# Antibody Fv variants against an IrrE N-terminal-like domain-containing protein from Pseudomonadota

Target: MTVKRIEMALHVQQLCAENGIMVTYQSLNDRVPRYYAQPASKLICIRPTKNTGYYVSALHELGHILGNRQSPTFSTLTRELHAWIWAKKNALVWTDTAERIMRSAMDSYGWQQRQKDIWERVTS

Starting Fv, with heavy chain (HC) and light chain (LC) each numbered sequentially: VH: EVQLVESGGGLVQPGRSLKLSCLASGSTFGKYFMKWIRQAPGKGLEWVASINYDESLTYYADTVKGRFTISRDNARNTLYLQMTSLRSEDTALYYCAAIKLVNGIPVGEFWGPGTVVTVSS VL: EIVLTQSPTTMAASPGEKVTLNCLASSSVNYITWYQQKSGASPKLWIYGTSNLFSGVPNRFSGSGSGTSYSLAISSMEAEDVATYYCLHSFLYLRLTFGAGTKLELK

Backbone model:
């Protein structure tokens, strides 16, 4: 892996700054992670970008603001899929850890072969 | 406010080396991301190399990678560009530039007047 | 690698005219930065984050765009706006990709 932790943190910071997105950081000591986005308010809540997992999770929340198909009229599954598509397309590096995190999240939303085919076609 | 002054340019033969300096005056040099940007006569801007506020991150354009080294001495408020294996294509006006970011937002941006490097036999 | 294509290469405008300069990215980006460079002078940061005017930039300037298509507009051309305008995309101003520039002249 050629991308340093500081580069991941700076990348999240720039995406927020350049796009006018407010950031609330959850303490690393909190028992329950609280990642969310409020697209209408241009706000995300994330953890400090200390590792690849936190980095990918932050990009996913940014995908709810900067990605396609994020209007409330789209289903949760559609919004989540396209937020992850945006995250992969914009990540400095997309590792096996990033892929596992994405697939675990999409599994929890019940994605089917149609969504998996979209993912492979659009992110290849 | 920051003022930047480049020096060390000149006429050199292909294959030779040259070291550019950029002296910053003003407070807090160590809080600026620094870069070298060049402009060949009659041409557009080309990014050359960059360095963050310490030396933990350095970046180079593909055209200079392996030949040029960016460094900084925060105690002396000076940015450097060590250039080796110079080619005629490196002929340009070399600018030193600084940017200060607060939470990723540019709040200060400064350029020197540049120093001319001519690589010719 | 992102390639930025600026059009037109050269443009002339009379005082008071609307001016629009275009920047096309080879793939989707999330923001574009603009620099102004007057003849014989160092470049100046002009617009960051696609649409945010840097300190000291007159309100007649604006930036817009998304995806691959971005623009800089001047609502009413003034003589002091004669310059070359560069679009760029960057990673925190540490890795930069410049367009070739659009030279704006007074007609």
């Amino acid at each position: 892996m050629t991308v340093k932790r500081i580069e991941m943190a700076l990348h999240v910071q720039q995406l927020c700054a350049e796009n006018g997105i407010m950031v609330t950081y959850q303490s690393l000591n909190d028992r329950v992670p609280r990642y969310y986005a409020q697209p209408a308010s241009k706000l995300i809540c994330i953890r400090p970008t200390k590792n690849t997992g936190y980095y990918v999770s932050a990009l996913h929340e940014l995908g709810h603001i900067l990605g396609n198909r994020q209007s409330p009229t789209f289903s949760t599954l559609t919004r989540e899929l396209h937020a992850w598509i945006w995250a992969k397309k914009n990540a400095l590096v997309w590792t096996d850890t990033a892929e596992r995190i994405m697939r675990s999240a999409m599994d929890s939303y019940g994605w089917q072969q149609r969504q998996k085919d979209i993912w492979e076609r659009v992110t290849s | 406010e920051v003022q930047l002054v480049e020096s060390g340019g000149g006429l050199v033969q292909p294959g030779r080396s040259l070291k550019l300096s950029c002296l910053a005056s003003g407070s807090t040099f160590g809080k600026y991301f620094m870069k070298w940007i060049r402009q060949a006569p009659g041409k557009g801007l080309e990014w050359v190399a960059s360095i963050n506020y310490d030396e933990s991150l350095t970046y180079y354009a593909d055209t200079v990678k392996g030949r040029f080294t960016i460094s900084r001495d925060n105690a002396r408020n000076t940015l450097y560009l060590q250039m080796t294996s110079l080619r005629s294509e490196d002929t340009a006006l070399y600018y030193c530039a600084a940017i200060k970011l607060v939470n990723g937002i540019p709040v200060g941006e400064f350029w020197g007047p540049g120093t001319v490097v001519t690589v010719s036999s | 690698e992102i390639v930025l294509t600026q059009s037109p290469t050269t443009m002339a405008a009379s005082p008071g005219e609307k001016v629009t300069l275009n920047c096309l990215a080879s793939s989707s980006v999330n923001y574009i930065t603009w620099y102004q460079q007057k003849s014989g002078a160092s470049p100046k940061l002009w617009i960051y984050g696609t649409s945010n005017l840097f300190s000291g930039v007159p309100n007649r300037f604006s930036g817009s765009g998304s995806g691959t298509s971005y623009s800089l507009a001047i609502s009413s051309m003034e003589a002091e706006d004669v310059a070359t305008y560069y679009c760029l995309h960057s990673f925190l101003y540490l890795r930069l990709t410049f367009g070739a520039g659009t030279k704006l002249e007074l007609k």

All structures and binding outcomes described here are computed predictions, and none comes from an assay.

(1) The first mutant carries LC Y31R, in CDR-L1. In the starting design, which serves as the reference, this tyrosine hydrogen-bonds to target Q14 and lies against Q14 and E18. Computed binding goes down sharply, and the mutant cannot be placed reliably on the target. A positive charge near E18 apparently cannot replace the ring and its hydrogen bond.

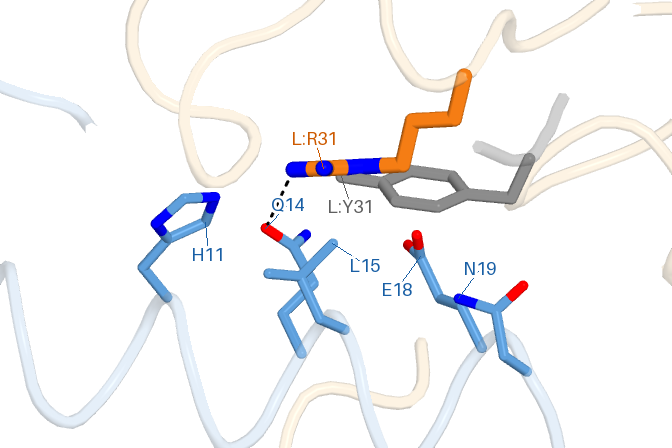
LC Y31R near target H11, Q14, L15, E18 and N19, with the old side chain in gray, the new one in orange and target residues in blue. The close-ups each come from a single predicted structure, whose polar contacts are dashed; some don't hold up in repeat predictions, and the text doesn't count them.

(2) LC Y48P replaces a framework tyrosine that only grazes target E18. The mutant ranks far worse and has no dependable binding mode. So slight a contact hardly explains this, but proline may distort the backbone leading into CDR-L2, where LC G49 hydrogen-bonds to E18.

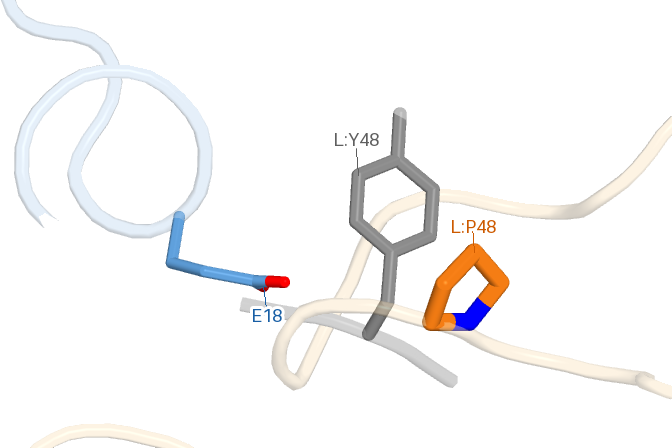
LC Y48P beside target E18.

(3) HC N103R changes a CDR-H3 asparagine in marginal contact with target Q13 and A17. Predicted affinity is much lower, and the arrangement of the complex is uncertain. Neither neighbour offers a negative charge, so the long arginine may be hard to accommodate.

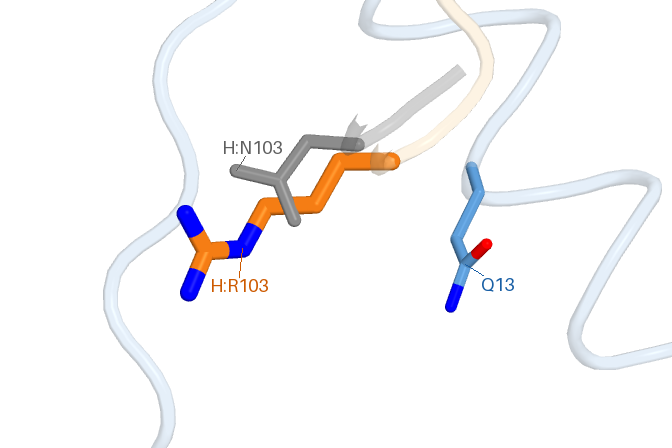
HC N103R beside target Q13.

(4) LC N30V alters a CDR-L1 residue that rests against target L15 and W86 and hydrogen-bonds to W86 and N90. The modelled interaction gets much weaker, with no trustworthy placement. Valine is similar in size but cannot form side-chain hydrogen bonds, suggesting that this partly hydrophobic site needs the amide.

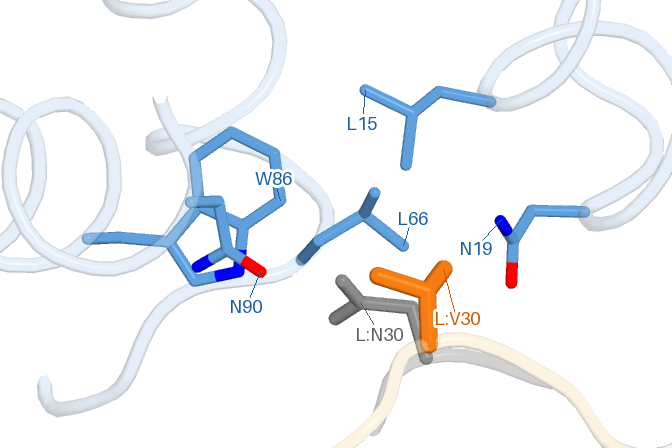
LC N30V, overlaid on the reference pose, with target L15, N19, L66, W86 and N90.

(5) LC Y93K swaps a CDR-L3 tyrosine that hydrogen-bonds to target E18. The mutant is a poorer predicted binder. The lysine forms a salt bridge with E18, but neighbouring contacts shift. HC F33 gains target L10, and LC L92 gains target E7 and H11. Meanwhile, LC S90 loses its backbone hydrogen bond to Q14, LC L92 its packing against Q14, and LC F91 its contact with E7. The charge pair seems not to repay the loss of the ring and the looser hold on Q14.

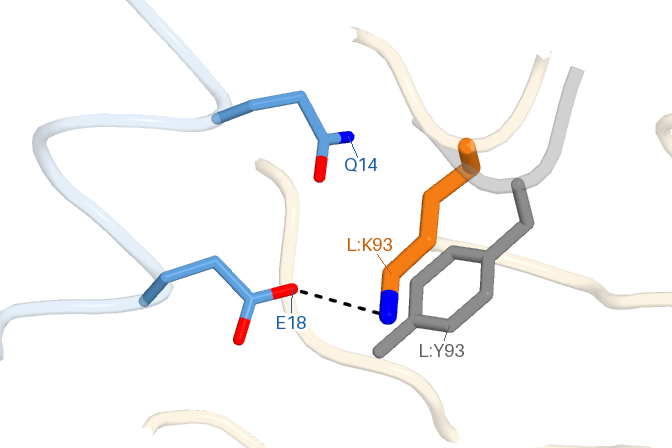
LC Y93K with target Q14 and E18.

(6) LC Y48R changes the framework tyrosine that lightly brushes target E18. Computed binding goes up, and this mutant becomes the reference. The arginine lies along E18, forms a salt bridge with it and hydrogen-bonds to the backbone of target A17, although HC Y59 loses its packing against E7. The gain plausibly comes from engaging the acid from a position that had little contact to give up.

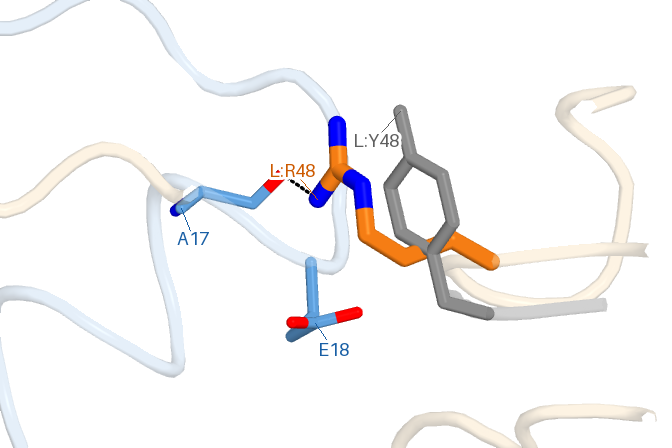
LC Y48R with target A17 and E18.

(7) HC L57Y replaces a CDR-H2 leucine nestled against target I6 and E7. The mutant ranks far worse. The tyrosine meets target T2, K4 and E7 but leaves I6. HC D54 gains a salt bridge with K4 and HC I105 reaches A17, while backbone hydrogen bonds from HC S56 to K4 and from LC S90 to Q14 disappear. The ring may be too bulky for the site, displacing the binder.

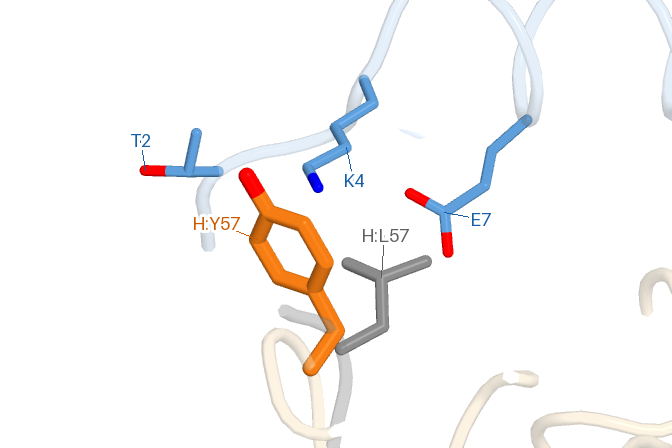
HC L57Y with target T2, K4 and E7, the reference binder overlaid on the new pose.

(8) HC G104F and LC Y93F are made together. The CDR-H3 glycine scarcely reaches target Q13 and A17, and in the current reference the tyrosine lies against Q14. Predicted affinity is higher, and both swaps are carried forward. HC F104 covers target L10 and Q13, while LC F93 contacts L10 and Q14 and makes a backbone hydrogen bond to Q14. Burying more of this helix under nonpolar rings is a likely benefit, though neither swap can be credited alone.

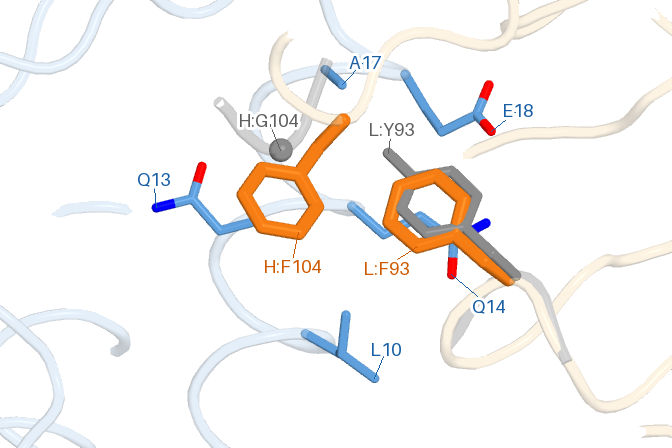
HC G104F and LC Y93F with target L10, Q13, Q14, A17 and E18.

(9) LC R48Y is combined with LC S90T. The arginine now only skims target A17 and E18, whereas the CDR-L3 serine hydrogen-bonds to Q14 through both backbone and side chain. The modelled interaction gets much weaker. The tyrosine has no lasting target contact, and the threonine hardly reaches Q14. Its extra methyl may spoil the hydrogen-bond geometry, but the favorable swap of mutant 6 is also undone, so the causes cannot be separated.

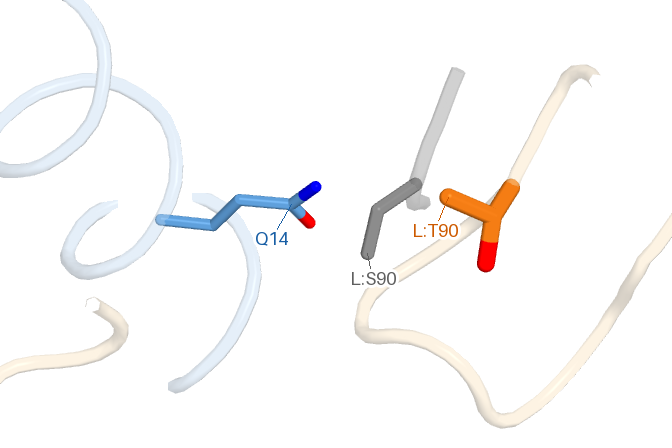
LC S90T beside target Q14.

(10) LC N52P replaces a CDR-L2 asparagine in faint contact with target E18. Computed binding is essentially unchanged, and the reference stays. The proline makes no persistent contact, consistent with a peripheral position that contributes little.

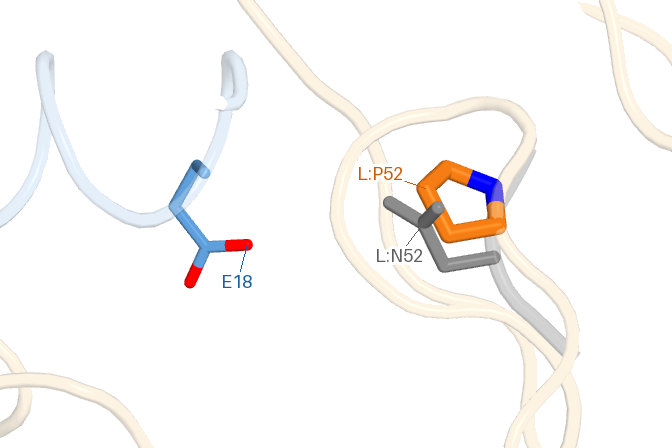
LC N52P near target E18.

(11) HC Y59K is paired with LC R48A. The CDR-H2 tyrosine hydrogen-bonds to target E7, and the arginine sits at the fringe of A17 and E18. The mutant is a much poorer predicted binder and lacks a credible pose. Lysine could in principle pair with E7, but the tyrosine's hydrogen bond and the charge near E18 are both removed, and either loss could be responsible.

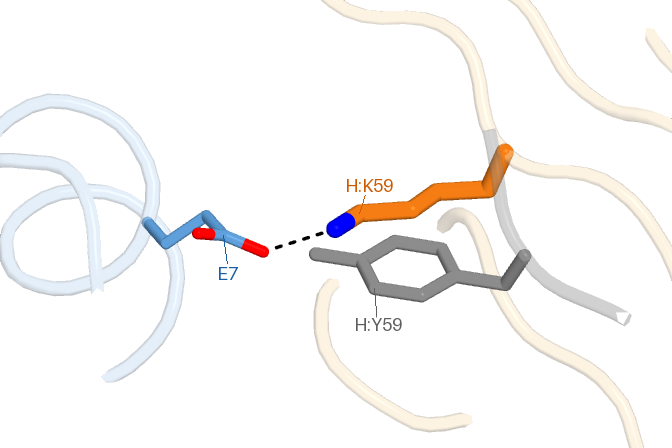
HC Y59K beside target E7.

(12) LC L94Y changes a CDR-L3 leucine that just reaches target L10. The mutant ranks worse. The tyrosine sits more fully against L10, but LC F91 loses contact with target H11. The larger side chain may gain its contact by disturbing the rest of the loop.

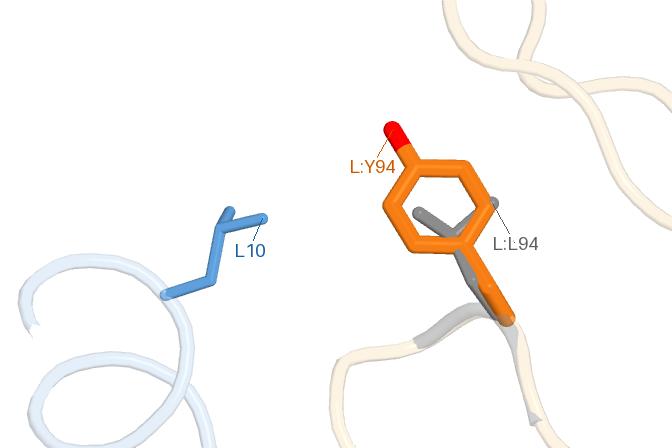
LC L94Y beside target L10.

(13) LC R48L swaps only the arginine bordering target A17 and E18. Predicted affinity is far lower, and no reliable complex emerges. The arginine's sparse contacts in the reference do not explain a drop this large. Attraction to E18, which leucine cannot supply, may matter even without a steady salt bridge.

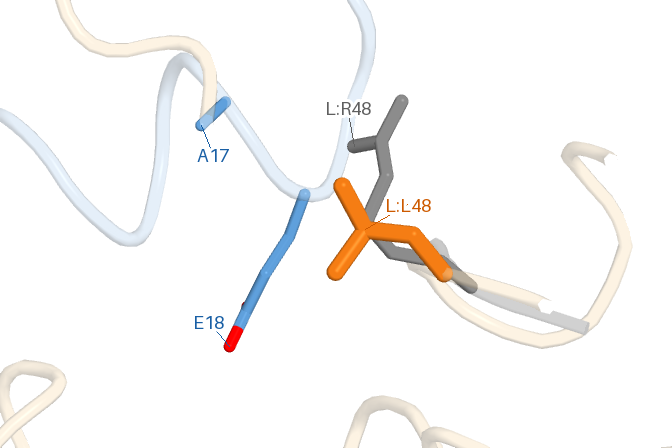
LC R48L with target A17 and E18.

(14) LC F91L replaces a CDR-L3 phenylalanine lying against target H11 and target L92. The modelled interaction gets stronger, making this mutant the reference. The leucine keeps only the contact with target L92. The contacts do not account for the gain, though a smaller hydrophobic side chain may let the loop settle more comfortably.

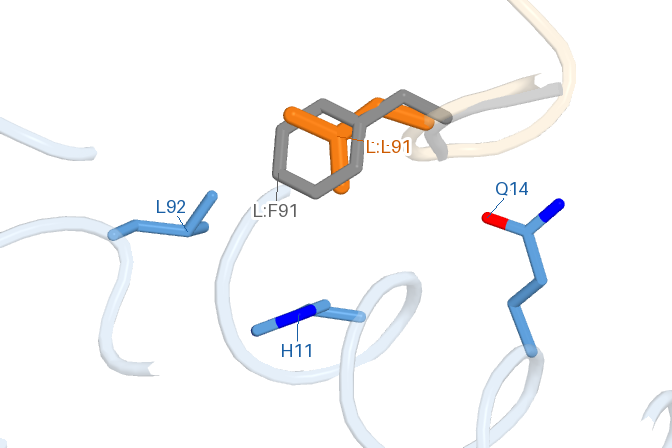
LC F91L with target H11, Q14 and L92.

(15) HC Y59S is made with LC L92Y. The tyrosine hydrogen-bonds to target E7, and the CDR-L3 leucine contacts E7, L10 and H11, with a backbone hydrogen bond to Q14. Computed binding goes down. The serine has no stable target contact. LC Y92 keeps the leucine's interactions, adds a hydrogen bond to E7 and reaches target L92. LC Y31 gains target L15 and LC F93 gains Q13, but LC S90 loses its backbone bond to Q14. The additions apparently fail to offset the lost hydrogen bonds, although neither swap is isolated.

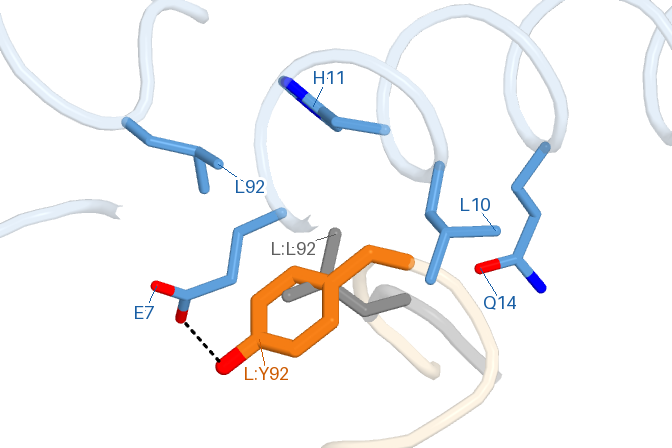
LC L92Y with target E7, L10, H11, Q14 and L92.

(16) HC L57A shortens the leucine resting on target I6 and E7. The mutant is a poorer predicted binder. Alanine no longer holds either residue, although HC Y59 picks up packing against E7. Together with mutant 7, this suggests that covering I6 takes a medium-sized hydrophobic side chain.

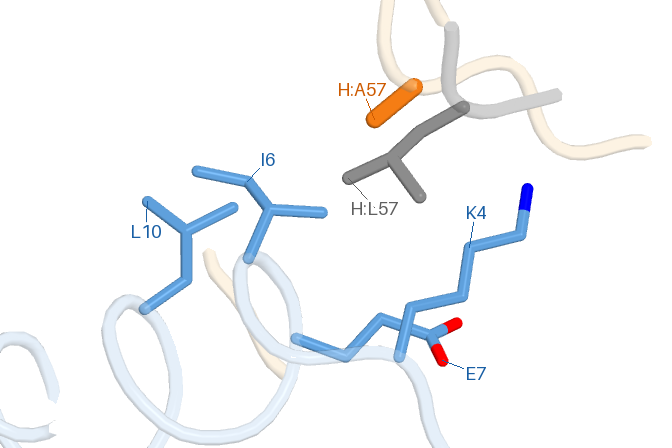
HC L57A with target K4, I6, E7 and L10.

(17) LC Y31R is made on the current reference, where the tyrosine still hydrogen-bonds to target Q14 and lies against Q14 and E18. It ranks far worse. The arginine touches E18 and hydrogen-bonds to its backbone, but forms no salt bridge and leaves Q14. LC N30 also loses its contact with L15 and its hydrogen bonds to W86 and N90. The ring thus seems both to hold Q14 and to position its neighbour, which would also fit mutant 1.

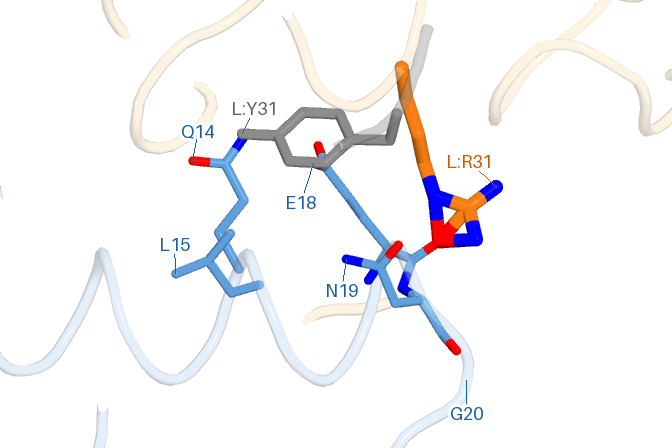
LC Y31R with target Q14, L15, E18, N19 and G20.

The best design overall is mutant 14, carrying HC G104F and LC Y48R, F91L and Y93F. It ranks far better than the starting design, and its interface is predicted with confidence.

Final sequence: VH: EVQLVESGGGLVQPGRSLKLSCLASGSTFGKYFMKWIRQAPGKGLEWVASINYDESLTYYADTVKGRFTISRDNARNTLYLQMTSLRSEDTALYYCAAIKLVNFIPVGEFWGPGTVVTVSS VL: EIVLTQSPTTMAASPGEKVTLNCLASSSVNYITWYQQKSGASPKLWIRGTSNLFSGVPNRFSGSGSGTSYSLAISSMEAEDVATYYCLHSLLFLRLTFGAGTKLELK

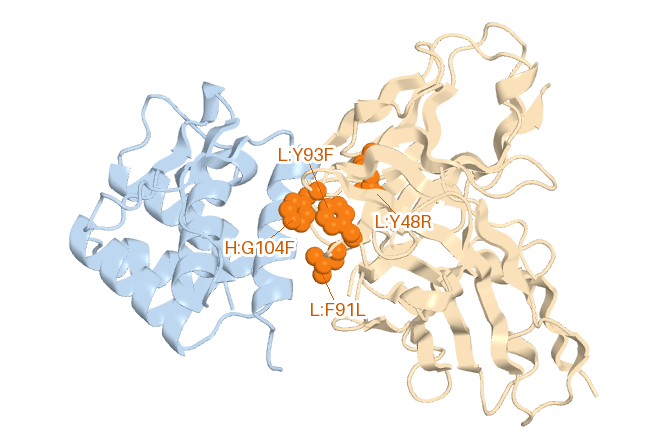
The final complex, with the target in pale blue, the binder in pale orange and side chains that differ from the start as orange spheres.

The predictions favor a binder that follows the target's helical face from I6 to E18, with hydrogen bonds centred on Q14. These come from tyrosine at LC 31, serine at LC 90 and the backbone of LC 92 and 93. Target E7 pairs with HC Y59 and LC R95, and an asparagine at LC 30 links to W86 and N90. Near E18, which bonds to the backbone of LC G49, arginine is the preferred residue tested at LC 48, despite its slight final contact.

Nonpolar patches favor closely sized partners: leucine at HC 57 for target I6, and leucine at LC 91 for target L92. Target L10 is covered by HC F33, HC F104 and LC L92, and phenylalanines at HC 104 and LC 93 are favored as a pair.

The predictions argue against positive charges at LC 31, LC 93 or HC 103, proline or leucine at LC 48, valine at LC 30, alanine at HC 57, and tyrosine at HC 57 or LC 94. New contacts tend not to help when they cost established hydrogen bonds, especially those to Q14.